Substitutions in a minibinder against a bacterial PIN family protein

The target was a putative toxin-antitoxin system toxin component of the PIN family, from bacteria.

Target sequence: MPPKLKVVLDTNVLVSGFINPLGPPGRILKALRQKKFVLVTTPSINQEILTVLNRPRLQYKYGLREHLFDAAFILWEEAQVIPDPAEVKVSRDPDDNKFLAAARAGSANYLVTGDINDLLILGRYENTRIVSPAQFMDLLTDPDFGTK

Starting binder sequence: MTEEDEEYVEYLIQKYVESDEDDDEVDEEQLEAIRAIAADPDALQAFLNLALEKLGDNPKKMKRAMRKMRRVQEEMKRQQ

Backbone model:
């Protein structure tokens, strides 16, 4: 059997997926829960995602309280959590570098982000393709996904 | 949630969730409190916040904590 692809999701993709299950981020999160790919992440990335999801405005406005534990379970039990890697100095935005570092250290095939100006414009970082949520959903629905 | 409730949740995290799965020293009263946390969204949120604070830099302990609490949730669903 071919190995499952390894994917890093940026914080906004994960958060948007929980807020709106019908858009591309939400469909990506559904595919993750169906184990169609392996999420690669780090403690620092997970802490950022959970901090954002715990904001009272999001909890109150979107009724996320009942799903918060499922999010934590995905991020810490189901995902491949690697140790926080050595810093990289690729993007001008320091907050983006942790996703690039995670992708390198975890040998990710894809980094999924909506950040056009700092991440998507790179197109690729070492062996990792950098794609938008819509582009990644096109890849997931391709009959050849996972066979390369 | 009060400061006293937060201290009790932290104590339960240390006794039940951080410990080895083979720890038989957790009594039935503590287990019932853990089940009550799993059933109450506000208490579960407090549990997650404290677990992240105490265990957030230890992936193995966080994974164990999440697995143990999911097991409690699944047991409660089977009893419904």
């Amino acid at each position: 059997m071919p190995p499952k692809l390894k994917v890093v999701l940026d914080t906004n993709v994960l958060v948007s997926g929980f807020i709106n299950p019908l858009g591309p981020p939400g469909r990506i999160l559904k595919a993750l829960r169906q184990k169609k790919f392996v999420l690669v992440t780090t403690p620092s990335i997970n802490q950022e995602i959970l901090t954002v999801l715990n904001r009272p405005r999001l909890q109150y406005k979107y009724g996320l309280r009942e799903h918060l534990f499922d999010a934590a379970f995905i991020l810490w039990e189901e995902a491949q959590v690697i140790p926080d890697p050595a810093e990289v100095k690729v993007s001008r935005d320091p907050d983006d570098n942790k996703f690039l570092a995670a992708a390198r250290a975890g040998s990710a095939n894809y980094l999924v982000t909506g950040d056009i100006n700092d991440l998507l414009i790179l197109g690729r970082y070492e062996n990792t393709r950098i794609v938008s949520p819509a582009q990644f959903m096109d890849l997931l629905t391709d009959p050849d996904f996972g066979t390369k | 949630m009060t400061e006293e409730d937060e201290e009790y949740v932290e104590y339960l995290i240390q006794k039940y969730v951080e410990s080895d799965e083979d720890d038989d020293e957790v009594d039935e009263e503590q287990l019932e409190a853990i089940r009550a946390i799993a059933a109450d969204p506000d208490a579960l949120q407090a549990f997650l916040n404290l677990a992240l604070e105490k265990l957030g830099d230890n992936p193995k302990k966080m994974k164990r904590a999440m697995r143990k609490m999911r097991r409690v949730q699944e047991e409660m669903k089977r009893q419904q």

All the structures and binding effects that follow were predicted by computation, and none was measured in a laboratory.

1. In this binder, L52D with D57Y reduced predicted binding relative to the template, meaning the best design so far, here the starting sequence. Binder L52, in helix 3, had rested against target L50 and W76, while loop residue D57 only grazed target Q47. The candidate could not be placed reliably and was dropped. Putting a charge against hydrophobic side chains was a plausible cause, though D57Y may have contributed.

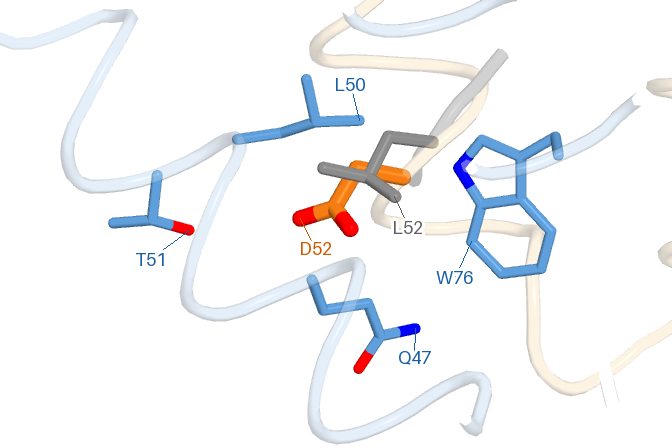
L52D laid onto the template's pose, with the old side chain gray, the new one orange, and target Q47, L50, T51 and W76 blue. Here and below, any dashes link polar atoms that lie close in one sampled model; some don't hold up in repeat predictions, and the text doesn't count them.

2. For the binder in complex with the target, R67A with M69F was predicted to be a strongly affinity-reducing change. In the template's helix 4, R67 formed a salt bridge with target E77, and M69 lay against target F69. No dependable binding mode emerged, perhaps because the charge pair was gone or the rigid ring fitted poorly where a flexible methionine had been. The template stood.

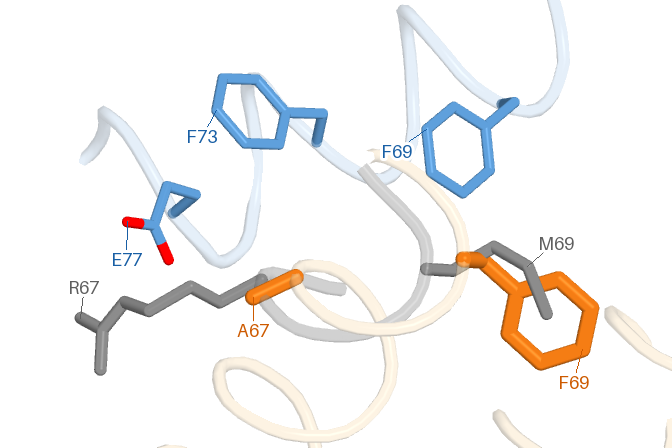
M69F and R67A, shown with target F69, F73 and E77.

3. The binder bearing R67S and R70E was predicted to engage the target far less tightly than the template did. Binder R70 had lain along target F69 and F73 and paired with target D70. The candidate's position was uncertain, but removing both arginines and adding a carboxylate near target D70 and E77 probably turned attraction into repulsion. Neither substitution was kept.

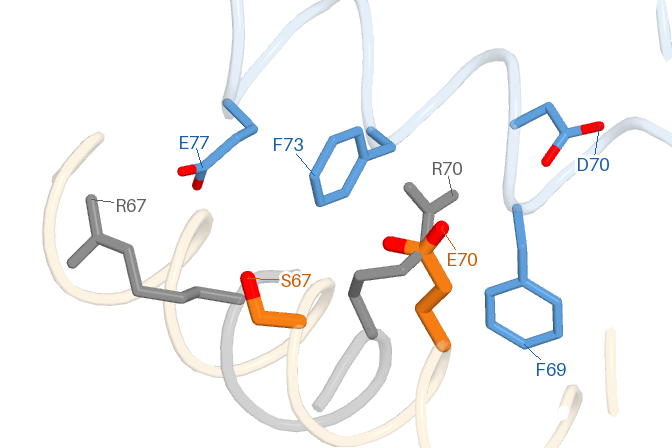
R70E and R67S, shown with target F69, D70, F73 and E77.

4. Carrying D57K and P59I, the binder formed a modelled interaction far stronger than the template's. In helix 4, P59 had touched target V81, whereas I59 reached target P43, V81, I82 and P83. Binder K63 also traded its packing against target E77 for hydrogen bonds to the backbone of target W76, E77 and A79. Since binder K57 made no lasting contact, isoleucine covering the hydrophobic patch seemed the likelier cause, although it was not tested alone. This candidate became the template.

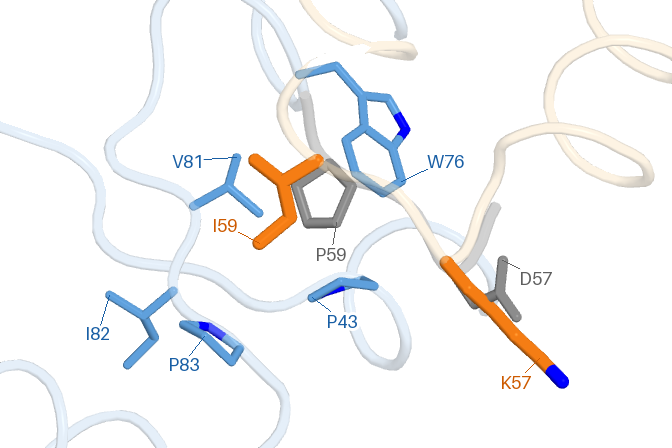
P59I and D57K, shown with target P43, W76, V81, I82 and P83.

5. The P41L and Q45E candidate was classified, by prediction, as strongly affinity-reducing. In the template's helix 3, P41 leaned on target R65, while Q45 hydrogen-bonded to target N54, Q59 and R65 and touched target L68. The candidate's own contacts could not be established. Glutamate lacks the hydrogen-bond donor of glutamine's amide, and leucine lacks proline's backbone constraint, so either loss could have mattered. The template was retained.

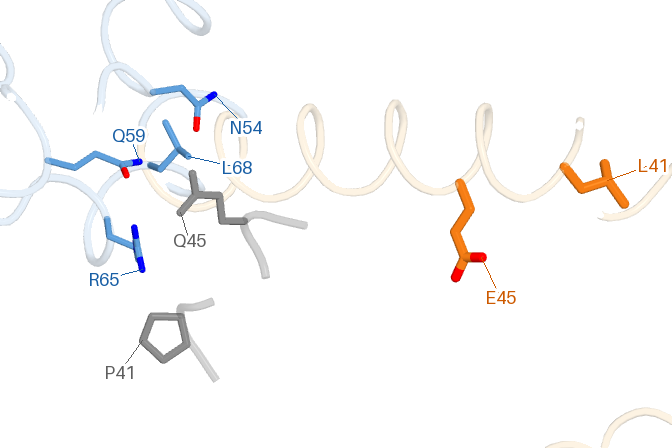
Q45E and P41L laid onto the template's pose, with target N54, Q59, R65 and L68.

6. When L44V and R67K were applied, contact with the target was expected to weaken greatly. Binder V44 still met target F69, and K67, like the arginine in this template, only brushed target F73 and E77. Binder K63, however, lost its hydrogen bonds to the target backbone and settled against target W76. These conservative substitutions may have shifted how the helices sat, though their own contacts did not explain the loss. Both were discarded.

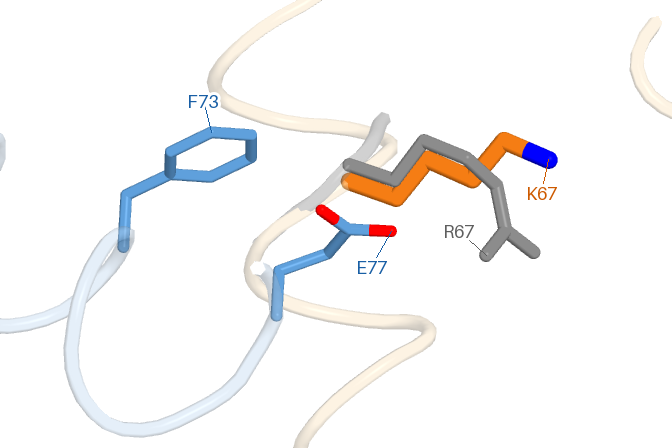
R67K, shown with target F73 and E77.

7. In this binder, P41E with R67N sharply reduced computed binding. The candidate gave up the proline beside target R65 and the arginine near target E77, and had no trustworthy placement. A glutamate might have been expected to suit target R65, but the neighbouring target E66 could have repelled it, and asparagine offered neither arginine's reach nor its charge. The template stayed.

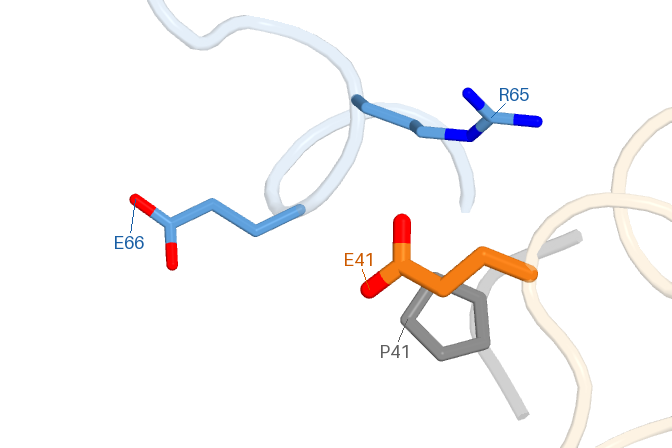
P41E, shown with target R65 and E66.

8. For the modelled complex, L48F with I59R was a strongly affinity-reducing change. Binder L48 had nestled against target L68 and A72, and I59 against the patch around target V81. With the candidate's orientation unresolved, the reasons could only be inferred: phenylalanine may have been too bulky for the first site, or arginine too polar for the second. Neither was carried forward.

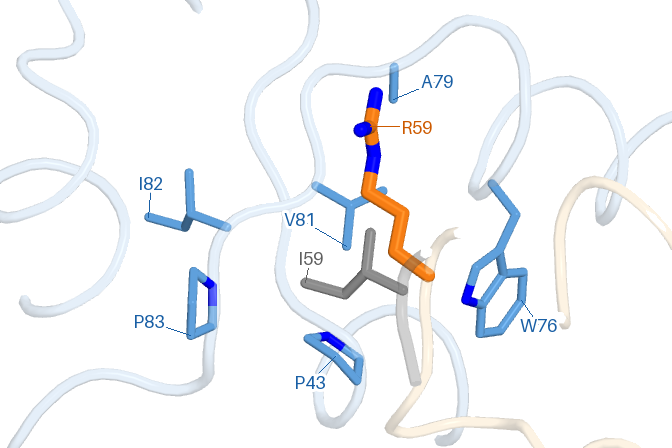
I59R, shown with target P43, W76, A79, V81, I82 and P83.

9. The binder bearing G56P and R70Q was expected to engage the target much less tightly than the template did. Binder G56, in a loop, had only skimmed target P43 and W76, but proline could have distorted that loop. Glutamine at binder position 70 could not preserve the salt bridge to target D70. No convincing arrangement of the complex was found, and the candidate was set aside.

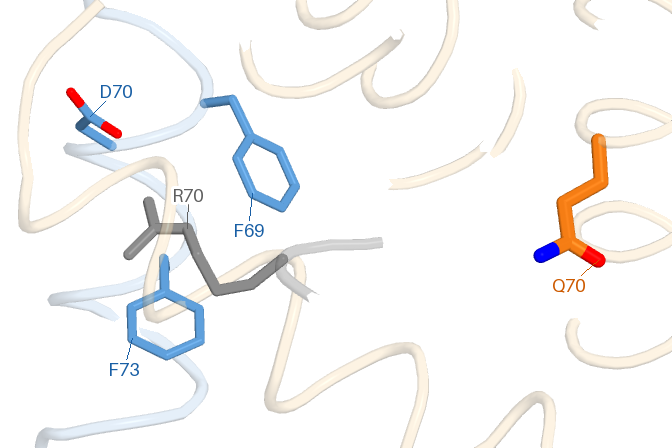
R70Q laid onto the template's pose, with target F69, D70 and F73.

10. Carrying Y16L and L52M, the binder formed a predicted interaction stronger than the template's. Binder M52 kept the contacts with target L50 and W76 and extended to target Q47, while binder M66 gained contact with W76. Unlike the earlier aspartate, methionine offered a long, pliable, nonpolar chain that plausibly suited this surface. Binder position 16, in helix 1, had no persistent target contact before or after, though an indirect effect remained possible. This candidate became the template.

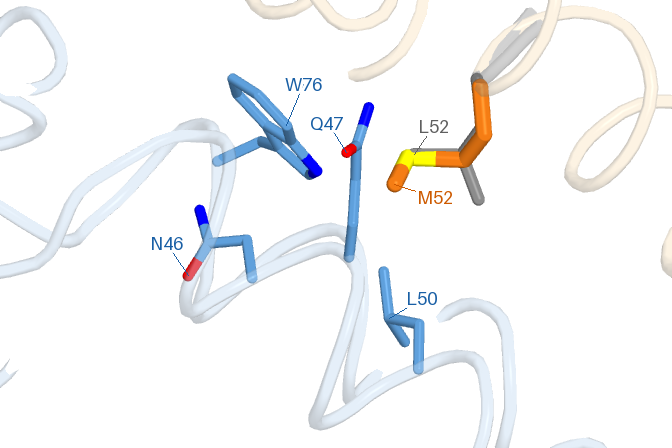
L52M, shown with target N46, Q47, L50 and W76.

11. The P41L and Q45E pair, applied to this template, received a predicted classification of strongly affinity-reducing. Binder L41 touched target E66 as well as R65. Binder E45 kept the hydrogen bond to target N54 and the contact with target L68, and added a salt bridge to target R65. These apparently favorable contacts did not account for the result, and the template was unchanged.

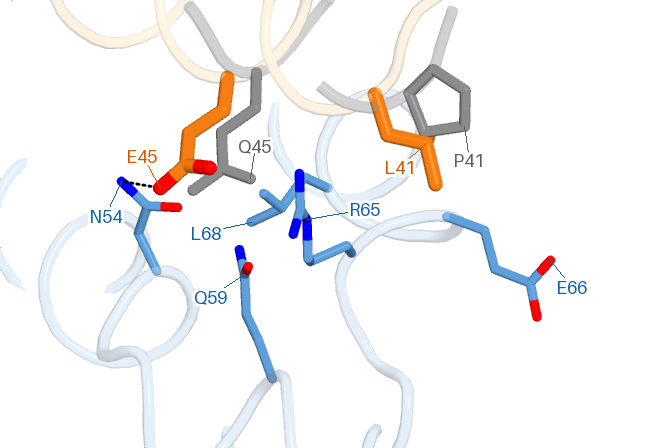
Q45E and P41L, shown with target N54, Q59, R65, E66 and L68.

12. When Q30M and Q45E were applied, contact with the target was predicted to weaken. Binder E45 stayed against target L68 but hydrogen-bonded to target Q59 in place of N54, and binder M66 lost touch with target W76. Binder position 30, in helix 2, made no stable contact in either form. That suggested, without proving it, that the neutral amide suited position 45 better. The candidate was dropped.

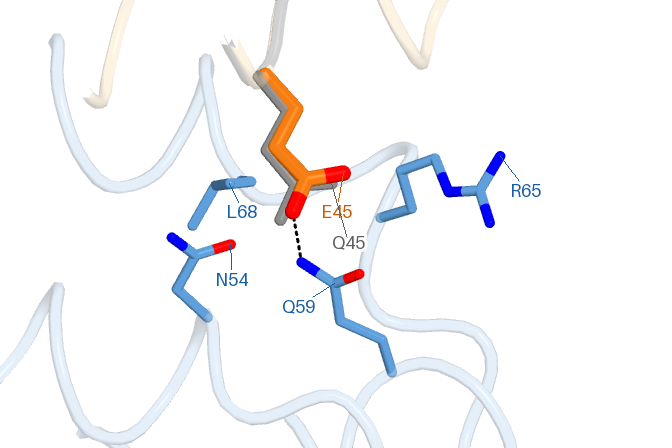
Q45E, shown with target N54, Q59, R65 and L68.

13. In this binder, P41L with L44Q greatly reduced predicted binding. Binder L41 again reached target R65 and E66, but Q44 scarcely met target F69, against which leucine had packed, and binder M66 lost its contact with target W76. A polar amide was probably a poor partner for the F69 ring, although losing the proline may also have been costly. The template stood.

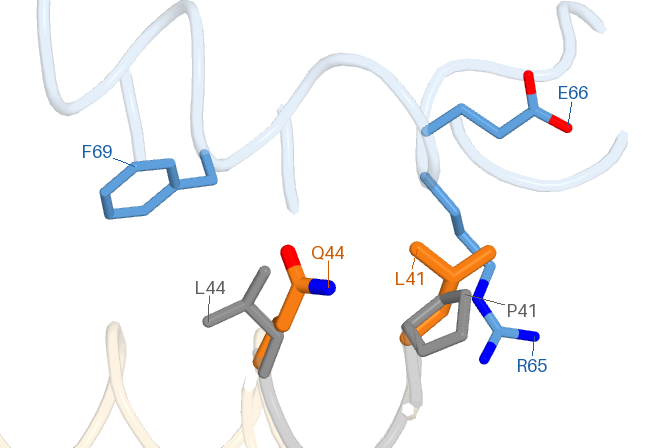
P41L and L44Q, shown with target R65, E66 and F69.

14. For the binder in complex with the target, L44Q with Q45E was computed to be a strongly affinity-reducing change. Binder Q44 again made only glancing contact with target F69. Binder E45 lay against target N54 and L68 and paired with target R65, but lacked the hydrogen bond to N54. The new salt bridge apparently could not offset those losses, and neither substitution was kept.

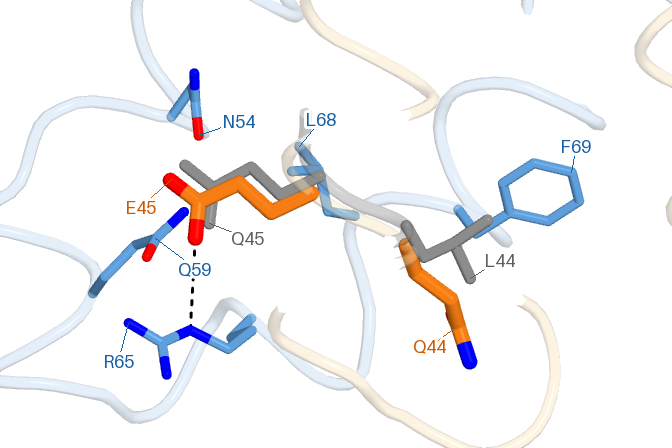
Q45E and L44Q, shown with target N54, Q59, R65, L68 and F69.

15. The binder bearing L12A and P41L was modelled as engaging the target far less tightly than the template did. Binder position 41 moved from target R65 to E66, while binder L48 gained contact with target F69. Position 12, in the binder's helix 1, had no consistent target contact, though trimming it might have loosened the fold. Every candidate lacking P41 had fared much worse, which implicated the proline without isolating it. The template was retained.

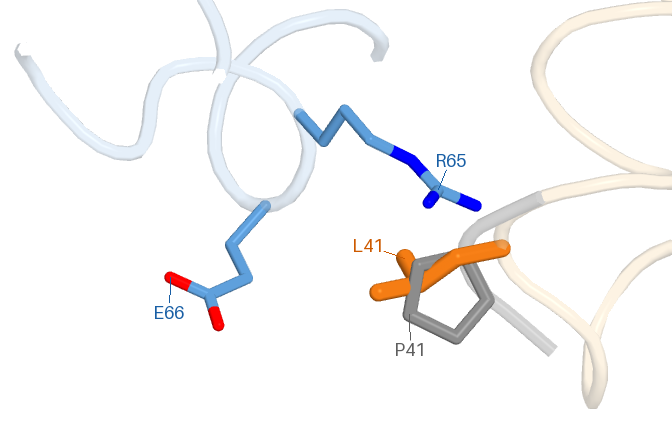
P41L, shown with target R65 and E66.

16. Carrying D42E and R70K, the binder formed a predicted interaction that roughly matched the template's. Binder K70 preserved the packing against target F69 and F73 and the salt bridge to target D70, suggesting that a long, positive side chain sufficed. Binder E42 lost the aspartate's salt bridge and hardly reached target R65, while binder Q45 gained a hydrogen bond to that arginine, perhaps compensating. The template stayed.

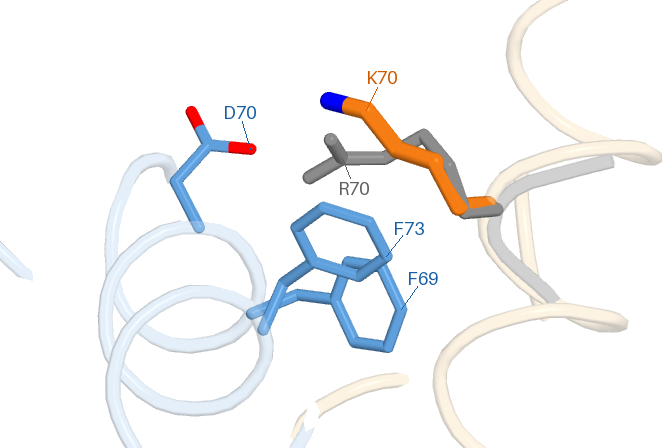
R70K, shown with target F69, D70 and F73.

The best design overall was candidate 10, which carried Y16L, L52M, D57K and P59I. It was predicted to bind far better than the starting design, and its interface was modelled with confidence.

Final binder sequence: MTEEDEEYVEYLIQKLVESDEDDDEVDEEQLEAIRAIAADPDALQAFLNLAMEKLGKNIKKMKRAMRKMRRVQEEMKRQQ

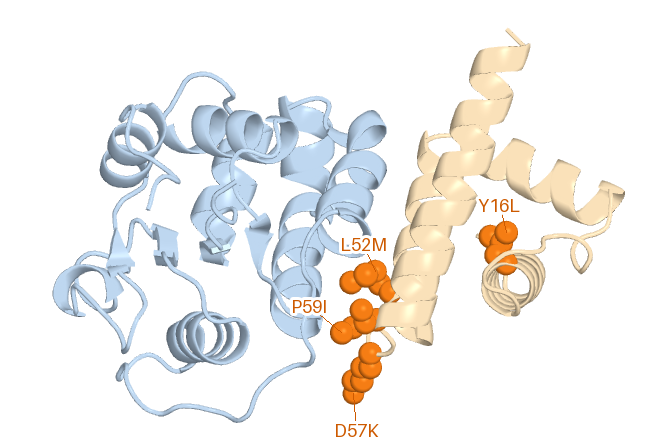
The whole final complex, with the target pale blue, the binder pale orange, and the side chains that differ from the start as orange spheres.

The predictions favored a hydrophobic face on binder helices 3 and 4: L44 against target F69, L48 against target L68 and A72, methionine at 52 against target L50 and W76, and isoleucine at 59 on target P43 and V81 to P83. Binder M62, M66 and M69 completed that face over target W76, A72 and F69.

Around it, they favored binder P41 beside target R65, neutral Q45 hydrogen-bonding to target N54, R67 facing target E77, and arginine or lysine at 70 facing target D70. Binder K63, never varied, bonded to the backbone of target W76 and A79.

Because substitutions came in pairs, these individual preferences remained inferences. With that caution, the predictions argued against charges at binder positions 52 and 59, a shorter or polar residue at 44, aromatic rings at 48 and 69, glutamate at 45, proline at 56, replacing P41 or R67, and losing the positive charge at 70.